The binder, an antibody Fv, covered a patch of large ribosomal subunit protein uL18 made of helical surfaces and the loops beside them. The patch mixed acidic and other polar side chains with a few hydrophobic ones.

Target sequence: MKYTRKDSIIKRHRRVRKKVFGTSERPRLSVFRSNMHIYAQVIDDTKQHTLVAASTLEAEVKSTIKSGANCDASIQIGKLIAQRSLEKGIEKVVFDRGGNLYHGRVKALAEAAREAGLDF

Starting design: VH: QVQLVESGPALVKPTQTLTLTCSFSGFSLPAKALIFSWIRQPPGKALEWLALIRGSDKKFYSSSLKTRLTISKDTSKSQVVLTMTNMDPVDTATYYCARVKYDWLEGAWYPDLWGRGTLVTVSS VL: QPVLTQPPSASGTPGQRVTISCSGSSSNIGRYGVSWYQQVPGTAPKLLIYGNNKRPSGVPDRFSGSKSATSASLAISGLQSEDEADYYCAATDSSNRYATVFGGGTKLTVL

Predicted starting complex, target first:
Amino acid sequence: MKYTRKDSIIKRHRRVRKKVFGTSERPRLSVFRSNMHIYAQVIDDTKQHTLVAASTLEAEVKSTIKSGANCDASIQIGKLIAQRSLEKGIEKVVFDRGGNLYHGRVKALAEAAREAGLDF
Amino acid sequence: QVQLVESGPALVKPTQTLTLTCSFSGFSLPAKALIFSWIRQPPGKALEWLALIRGSDKKFYSSSLKTRLTISKDTSKSQVVLTMTNMDPVDTATYYCARVKYDWLEGAWYPDLWGRGTLVTVSS
Amino acid sequence: QPVLTQPPSASGTPGQRVTISCSGSSSNIGRYGVSWYQQVPGTAPKLLIYGNNKRPSGVPDRFSGSKSATSASLAISGLQSEDEADYYCAATDSSNRYATVFGGGTKLTVL
């Protein structure tokens, strides 16, 4: 039985998570992308608790983009997750690209978050 | 109610060190989430940014003045402090403390709330 | 020298529409949102516009902002005598995104 592409991504994501661990002092910025949307979370792995989230499913984001699946949308989510993190006093994160390569939408999100003031 | 109040006014002699304190109160956000700038305005002239301190205490300074400026934040006292060394008559200005916010849509940091300002006069 | 260029003065009569321009570069206005401040003489600046065109709570809708390329504009419709003040544009610059770069200010006179 062969893995699907989704199964392959899940397996890589699990391996990366073992090496990327977020603490209360430096939580994990996790990125998940689907065919239609991009999602970001800031997670305290010591408590298995999501501190901050943002996605292209939100009405606020939908009104500013044409598509949830491109680099422009990824830039917006990077900026938004950064703003929400900073409003909670979270400036330092460890970046978790998951099973995705650091290119395209993942890179665009990460660089926008860094430009907006997240330190990673 | 949200307030920013600068110490002073002050009269300073040339070469002396200026110390300004901004007392902040009434913010609903945690003190570690608050970001502050100091900005000055010489009489009859434009606004000039001096320094910024982030919630993590990372500090940023005007490139032309950075050797003379120190910014710090004491969250236990709800204060932001600016120190400026080697004062000169050209440094005579109103000094403002400001809260800074980030606008995610346009990717910009902007002062959104300003203190009343304090006049600093450097004698000749 | 201010980083952003504004006309030094502007004027209008009550009820008119007045615009104040702000010229920058690709490293500031061309890349980041613009804010506008009103300063009544003897007082602290007050935020009128952020993010090019957004008004904070309490700012009348007769104040509006816009941006095109590396230039921004503040418009004041229905001009009132209390609008007589100095107006500053401001932006982030890519050389130091935590710095605020200001225009030289525009003195608005209500005739």
């Amino acid at each position: 039985m062969k893995y699907t592409r989704k199964d392959s991504i899940i397996k890589r994501h699990r391996r990366v998570r073992k090496k990327v661990f977020g603490t209360s002092e430096r939580p994990r910025l996790s990125v998940f992308r689907s065919n239609m949307h991009i999602y970001a979370q800031v997670i305290d792995d010591t408590k298995q608790h999501t501190l901050v989230a943002a996605s292209t499913l939100e009405a606020e984001v939908k009104s500013t983009i044409k598509s949830g699946a491109n680099c422009d949308a990824s830039i917006q989510i990077g900026k938004l997750i950064a703003q929400r993190s900073l409003e909670k006093g979270i400036e330092k994160v460890v970046f978790d690209r998951g099973g995705n390569l650091y290119h395209g939408r993942v890179k665009a999100l990460a660089e926008a978050a860094r430009e907006a003031g997240l330190d990673f | 109610q949200v307030q920013l109040v600068e110490s002073g006014p002050a009269l300073v002699k040339p070469t002396q060190t200026l110390t300004l304190t901004c007392s902040f109160s009434g913010f609903s956000l945690p003190a570690k989430a608050l970001i502050f700038s100091w900005i000055r305005q010489p009489p009859g002239k434009a606004l000039e940014w001096l320094a910024l301190i982030r919630g993590s205490d990372k500090k940023f300074y005007s490139s032309s003045l950075k050797t003379r400026l120190t910014i710090s934040k004491d969250t236990s006292k709800s204060q932001v402090v600016l120190t400026m060394t080697n004062m000169d008559p050209v440094d005579t200005a109103t000094y403002y403390c400001a809260r800074v916010k980030y606008d995610w849509l346009e990717g910009a940091w902007y002062p959104d709330l300003w203190g009343r300002g304090t006049l600093v006069t450097v004698s000749s | 020298q201010p980083v952003l260029t504004q006309p030094p003065s502007a004027s209008g009569t009550p009820g008119q529409r007045v615009t104040i321009s702000c010229s920058g570069s690709s490293s500031n206005i061309g890349r980041y949102g613009v804010s506008w401040y009103q300063q009544v003489p003897g007082t602290a600046p007050k935020l009128l516009i952020y993010g090019n065109n957004k008004r904070p709570s309490g700012v009348p809708d007769r104040f509006s902002g816009s941006k095109s390329a590396t230039s921004a504009s503040l418009a004041i419709s229905g001009l009132q005598s209390e609008d007589e003040a100095d107006y500053y544009c401001a932006a982030t610059d890519s050389s130091n995104r935590y710095a605020t770069v200001f225009g030289g200010g525009t003195k608005l006179t209500v005739l």

All structures here were modeled and all effects on binding were estimated from them, without experimental testing. Numbering runs sequentially along each chain and follows no antibody scheme. Binder residues carry the prefix VH or VL, and residues without one belong to the target.

In the starting design, CDR-H3 lay across the helices around Q83, while CDR-H2 met the loop residues E91, G117 and D119. The light chain reached R114 and E115, and CDR-H1 rested against E87 and G89. Each trial was made from, and compared with, the best design so far, called the working design.

## Trial 1: VH W109L

Leucine replaced VH W109, a CDR-H3 tryptophan that rested against target L86. The change was predicted to impair binding severely, and the starting design was kept. The variant could not be placed reliably on the target. Leucine is hydrophobic too, but it probably lacked the reach and broad face needed to cover L86 or support the loop.

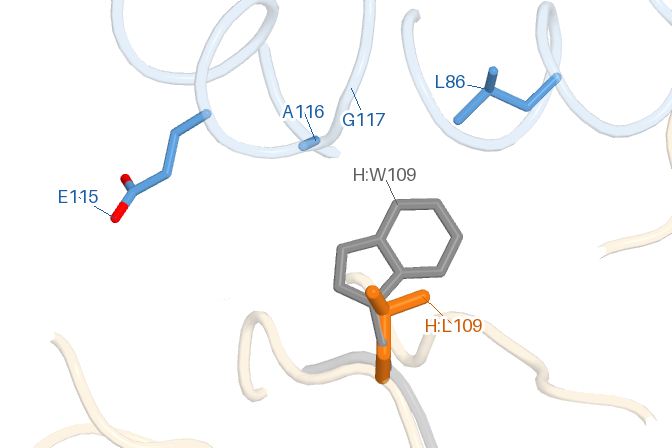
VH W109L is shown with target L86, E115, A116 and G117, with the old side chain in gray, the new one in orange and target residues in blue. Only one of the repeated predictions is pictured each time, with dashes for its possible hydrogen bonds; the text goes by what most predictions agree on, which may be fewer bonds.

## Trial 2: VH G55P

In CDR-H2, VH G55 made a backbone hydrogen bond to E91, and this trial put proline there. The substitution was computed to be unfavorable and was dropped. The proline only grazed E91, and the bond was gone. Proline has no backbone NH to offer a carboxylate, and its ring restricts the turns a loop can make, either of which could explain the result.

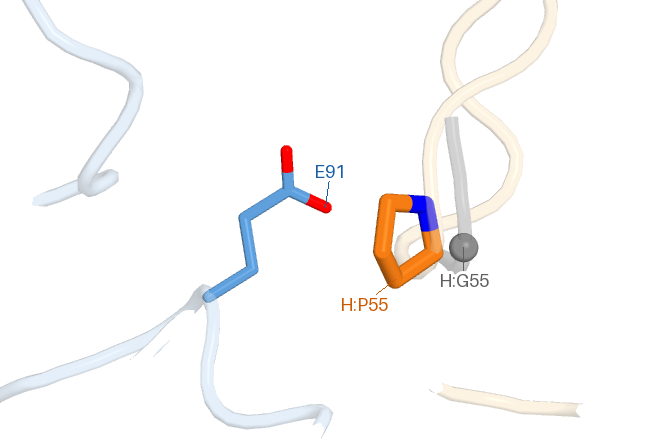
VH G55P is shown beside target E91.

## Trial 3: VH Y102T

VH Y102, in CDR-H3, lay against Q83 and A116 before being changed to threonine. The predicted effect was strongly deleterious, so tyrosine stayed. No dependable bound arrangement emerged. Threonine retains a hydroxyl but is much shorter, which suggests that the ring mattered for spanning the space between the two helices.

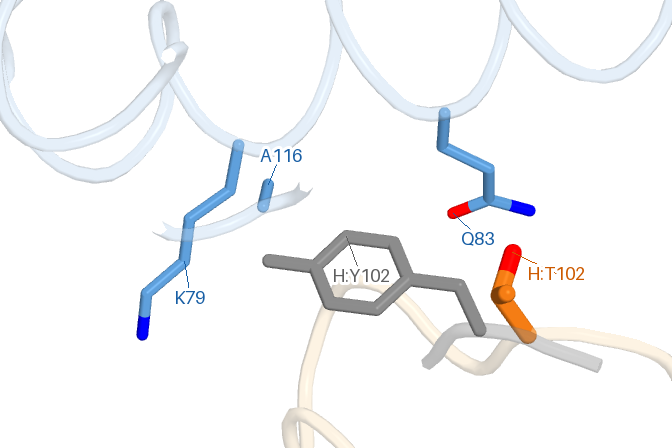
VH Y102T is shown with target K79, Q83 and A116.

## Trial 4: VH R54H

Histidine took the place of VH R54 in CDR-H2. The arginine had lain against E91 and G117, forming a salt bridge with the former and a hydrogen bond to the backbone of the latter. This change was computed to be highly unfavorable and was discarded. The model left the binder's position uncertain. Histidine, shorter and mostly uncharged at neutral pH, probably could not link the two target loops as arginine had.

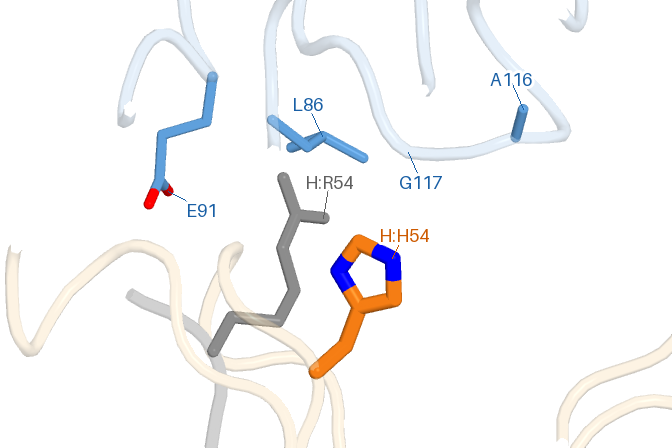
VH R54H is shown among target L86, E91, A116 and G117.

## Trial 5: VH S56P

VH S56 sat against E91 and hydrogen-bonded to it through both backbone and side chain. Exchanging it for proline was predicted to impair binding greatly, and the working design stood. There was no trustworthy complex to inspect. Proline lacks both the hydroxyl and the backbone NH, so CDR-H2 likely lost much of its hold on the glutamate.

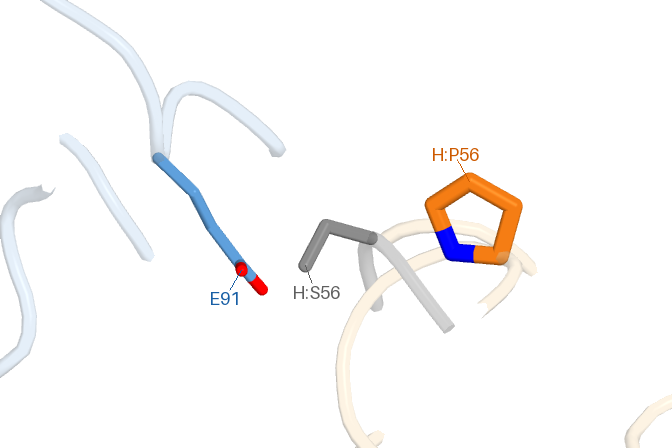
VH S56P is shown near target E91, with the variant superimposed on the earlier design's pose.

## Trial 6: VL Y32D

Aspartate replaced VL Y32, a CDR-L1 residue that only brushed E115. The change was predicted to be neutral and was not adopted. The aspartate made no lasting contact with the target. VL R97 traded its hydrogen bond to the backbone of E115 for a salt bridge with that residue, while VH L29 gained contact with K88 and VH A33 with G89. Position 32 seemed peripheral enough to tolerate even a negative charge.

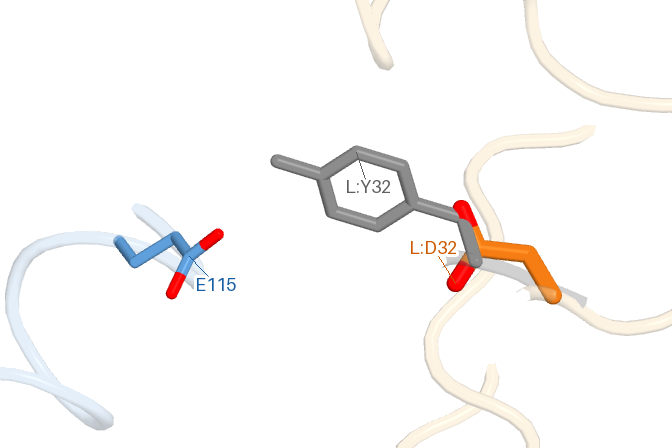
VL Y32D is shown with target E115.

## Trial 7: VL Y32A

The same tyrosine, with its glancing contact to E115, was cut back to alanine. Predicted binding was essentially unchanged, and the working design kept its tyrosine. Alanine did not engage the target, and the other contacts held. The ring apparently contributed little in this design.

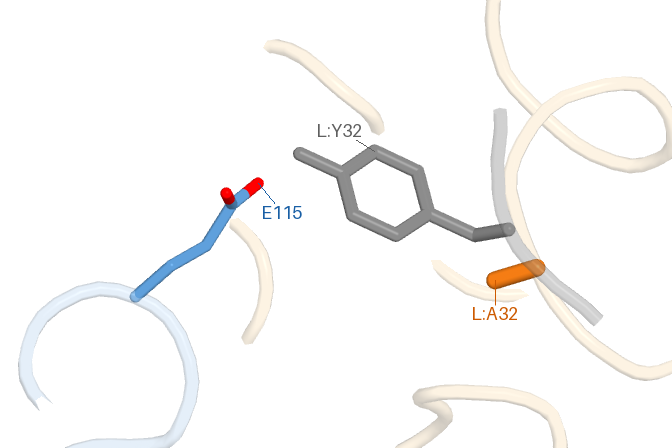
VL Y32A is shown with target E115.

## Trial 8: VH W109V

Valine was tried in place of VH W109, the tryptophan covering L86. It was computed to be very unfavorable and was set aside. As with leucine, the binder found no well-defined position. The two results together suggested that hydrophobicity alone was insufficient here and that the size or shape of the indole ring mattered.

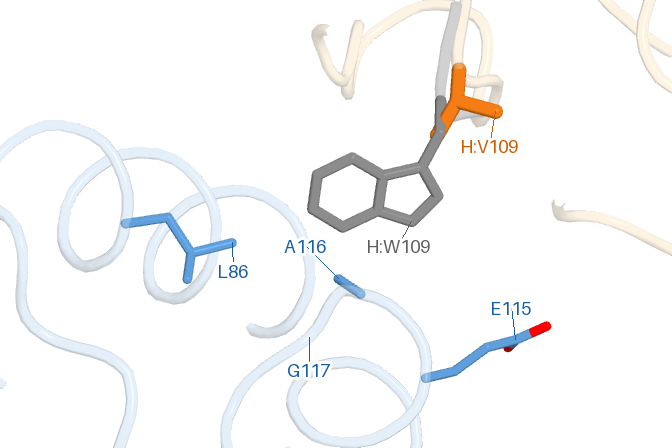
VH W109V is shown with target L86, E115, A116 and G117.

## Trial 9: VH S56H

This trial gave histidine to VH S56, the serine hydrogen-bonded to E91. The prediction was deleterious, and serine was retained. Histidine leaned against E91 and K92 but made neither of the serine's hydrogen bonds. Farther off, the salt bridge from VH K58 to D119 and the contact between VH W109 and L86 disappeared. The bulkier ring may have displaced the binder, and like proline it failed to preserve the bonding to E91.

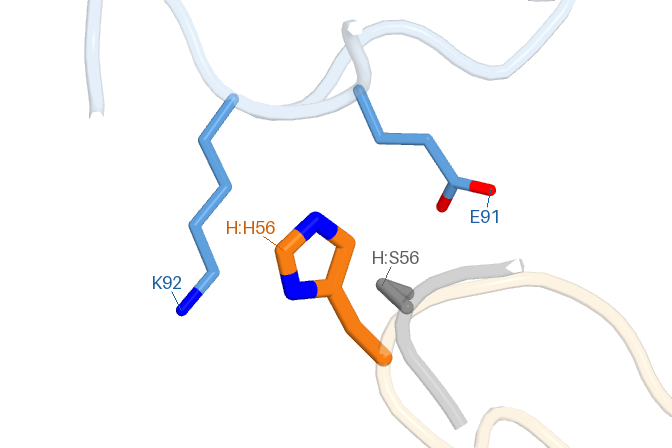
VH S56H is shown beside target E91 and K92.

## Trial 10: VL Y32V

VL Y32, at the fringe of E115, was changed to valine. The effect was computed to be neither favorable nor unfavorable, leaving the working design as it was. Valine formed no persistent target contact. With acidic, small and branched replacements all tolerated, the starting interface appeared to depend little on this side chain.

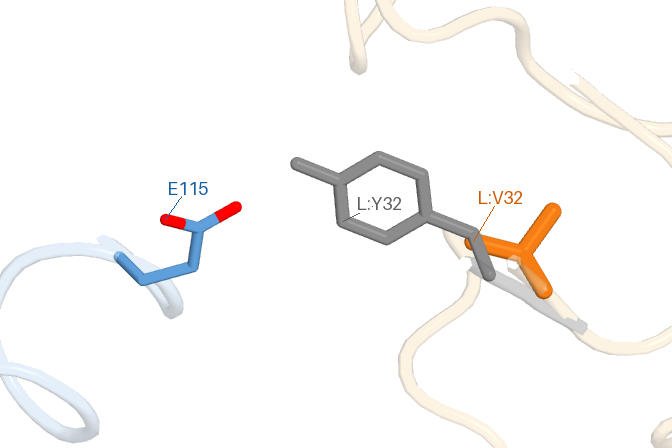
VL Y32V is shown with target E115.

## Trial 11: VH L105I

VH L105, in CDR-H3, rested on T64 and was exchanged for its isomer, isoleucine. The change was predicted to improve binding, and the variant became the working design. Isoleucine also rested on T64, so the contacts did not explain the gain. Branching closer to the backbone may have improved the fit or steadied the loop.

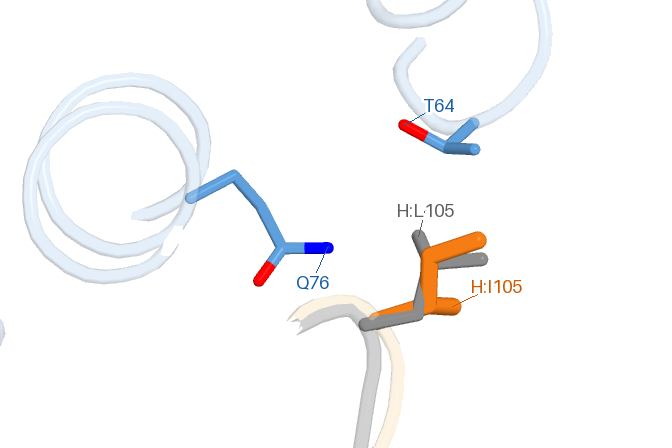
VH L105I is shown with target T64 and Q76.

## Trial 12: VH E106G

Glycine replaced the neighboring VH E106, which had no consistent contact with the target. This was predicted to be strongly beneficial and was carried forward along with VH L105I. Glycine made no lasting contact either, but the interface shifted around it. VH Y102 reached K79, VH L29 met K88, and VH A33 moved from E87 to G89. VH K32 lost contact with G89, as did VH I105 with T64.

The benefit was presumably indirect. Glycine may have let CDR-H3 adopt a better conformation, or removing a negative charge may have eased repulsion from a patch rich in glutamates. The trial could not separate these explanations.

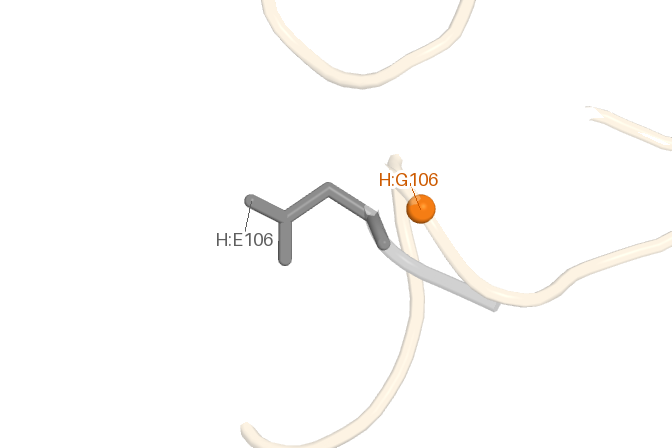
VH E106G is shown with no target residue close enough to be drawn.

## Trial 13: VH Y102M

VH Y102, by now lying against K79, Q83 and A116, was changed to methionine. Binding was predicted to be impaired, so the change was not kept. Methionine touched A82, Q83, L86 and A116 but not K79, and the contacts of VH L29 with K88 and VH A33 with G89 were lost. Unlike threonine, it was long enough to span the site. Even so, a flexible chain seemed a poorer fit than a flat, rigid ring, despite finding new neighbors.

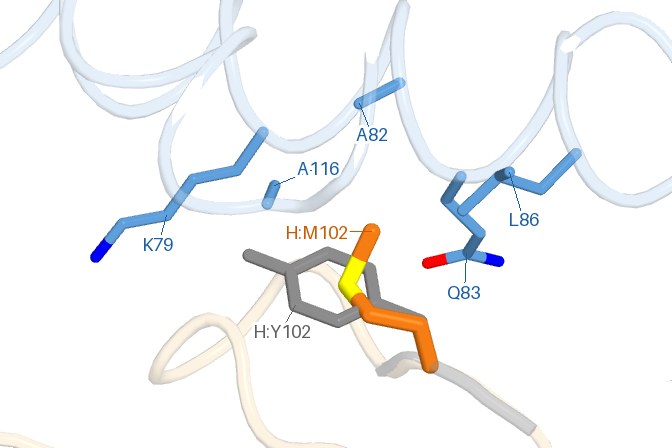
VH Y102M is shown with target K79, A82, Q83, L86 and A116.

## Trial 14: VH D103H

Histidine was substituted for VH D103, a CDR-H3 aspartate in marginal contact with Q83. The change was computed to be favorable and joined the working design. Histidine likewise only skimmed Q83. VH W104 no longer lay against Q83, although its backbone hydrogen bond remained, and VH L29 and VH A33 lost their contacts with K88 and G89. These losses did not account for the gain. As in trial 12, an acidic side chain had left CDR-H3, so reduced repulsion was a plausible cause.

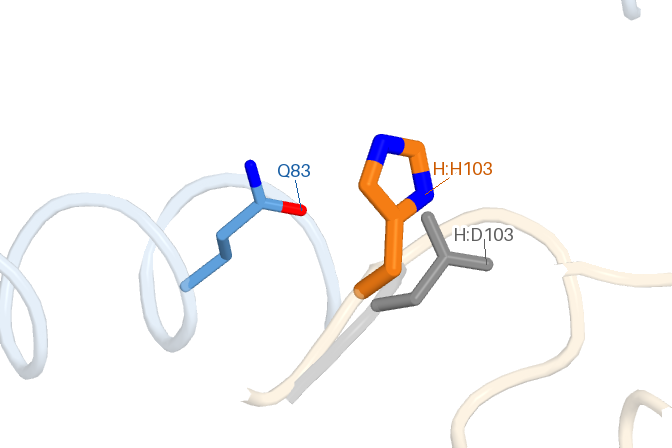
VH D103H is shown beside target Q83.

## Trial 15: VH R54P

Proline replaced VH R54, which still held its salt bridge to E91 and its hydrogen bond to the backbone of G117. The substitution was predicted to be severely deleterious and was rejected. Proline made neither interaction and merely brushed E115. Together with the histidine result, this pointed to a need for arginine's length and charge, though proline may also have distorted the loop.

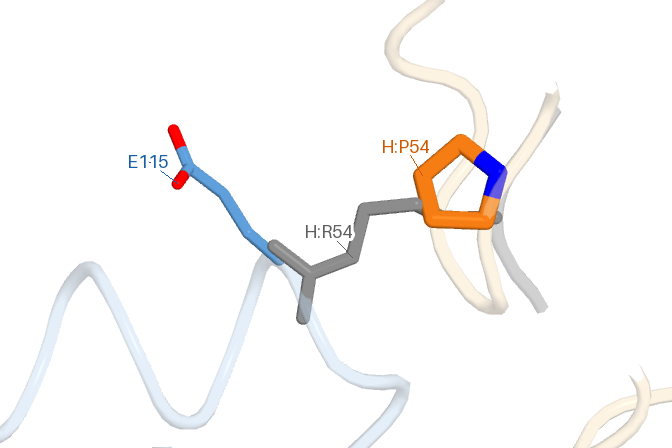
VH R54P is shown near target E115, with the old binder superimposed on the new pose.

## The final design

The best design overall came from trial 14 and carried VH D103H+L105I+E106G. It was predicted to bind far better than the starting design, and its interface was modeled with confidence.

Final design: VH: QVQLVESGPALVKPTQTLTLTCSFSGFSLPAKALIFSWIRQPPGKALEWLALIRGSDKKFYSSSLKTRLTISKDTSKSQVVLTMTNMDPVDTATYYCARVKYHWIGGAWYPDLWGRGTLVTVSS VL: QPVLTQPPSASGTPGQRVTISCSGSSSNIGRYGVSWYQQVPGTAPKLLIYGNNKRPSGVPDRFSGSKSATSASLAISGLQSEDEADYYCAATDSSNRYATVFGGGTKLTVL

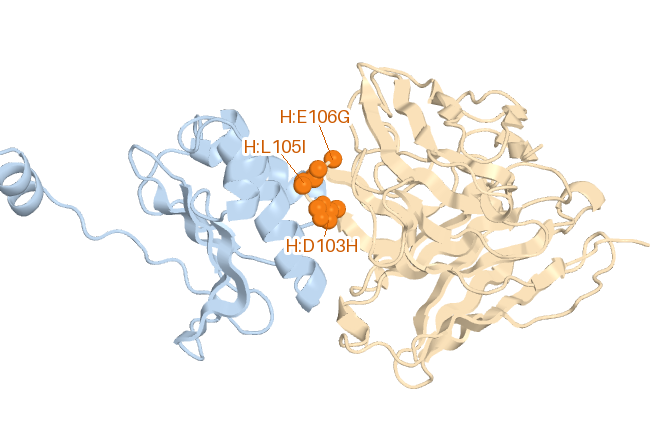
The whole final complex is shown with the target in pale blue, the binder in pale orange and the side chains that differ from the start as orange spheres.

## What this target wants from a binder

On the helices, the predictions favored large aromatic side chains. VH Y102 lay against K79, Q83, L86 and A116 in the final design, and VH W109 covered L86. Every nonaromatic replacement tried at either position was computed to be unfavorable. VH W104 spread over E60, V61, T64, Q76, K79 and L80, but it was never varied, so its importance was inferred from contacts alone.

Around E91, the predictions favored a positive charge and well-placed hydrogen-bond donors: a long arginine at VH 54, glycine with its free backbone NH at VH 55, and a small serine at VH 56. They argued against proline at all three positions and against histidine at VH 54 or VH 56.

VH K58 paired with D119, and VL R31 and VL R97 engaged E115, fitting the acidic surface, although none was varied. VL Y32 hydrogen-bonded to E115 in the final model but had been replaceable in the starting design.

The predicted gains all came from CDR-H3 positions with little direct contact. There the models favored histidine at VH 103, isoleucine at VH 105 and glycine at VH 106, with acidic side chains best avoided at VH 103 and VH 106 and the aromatic residues left intact.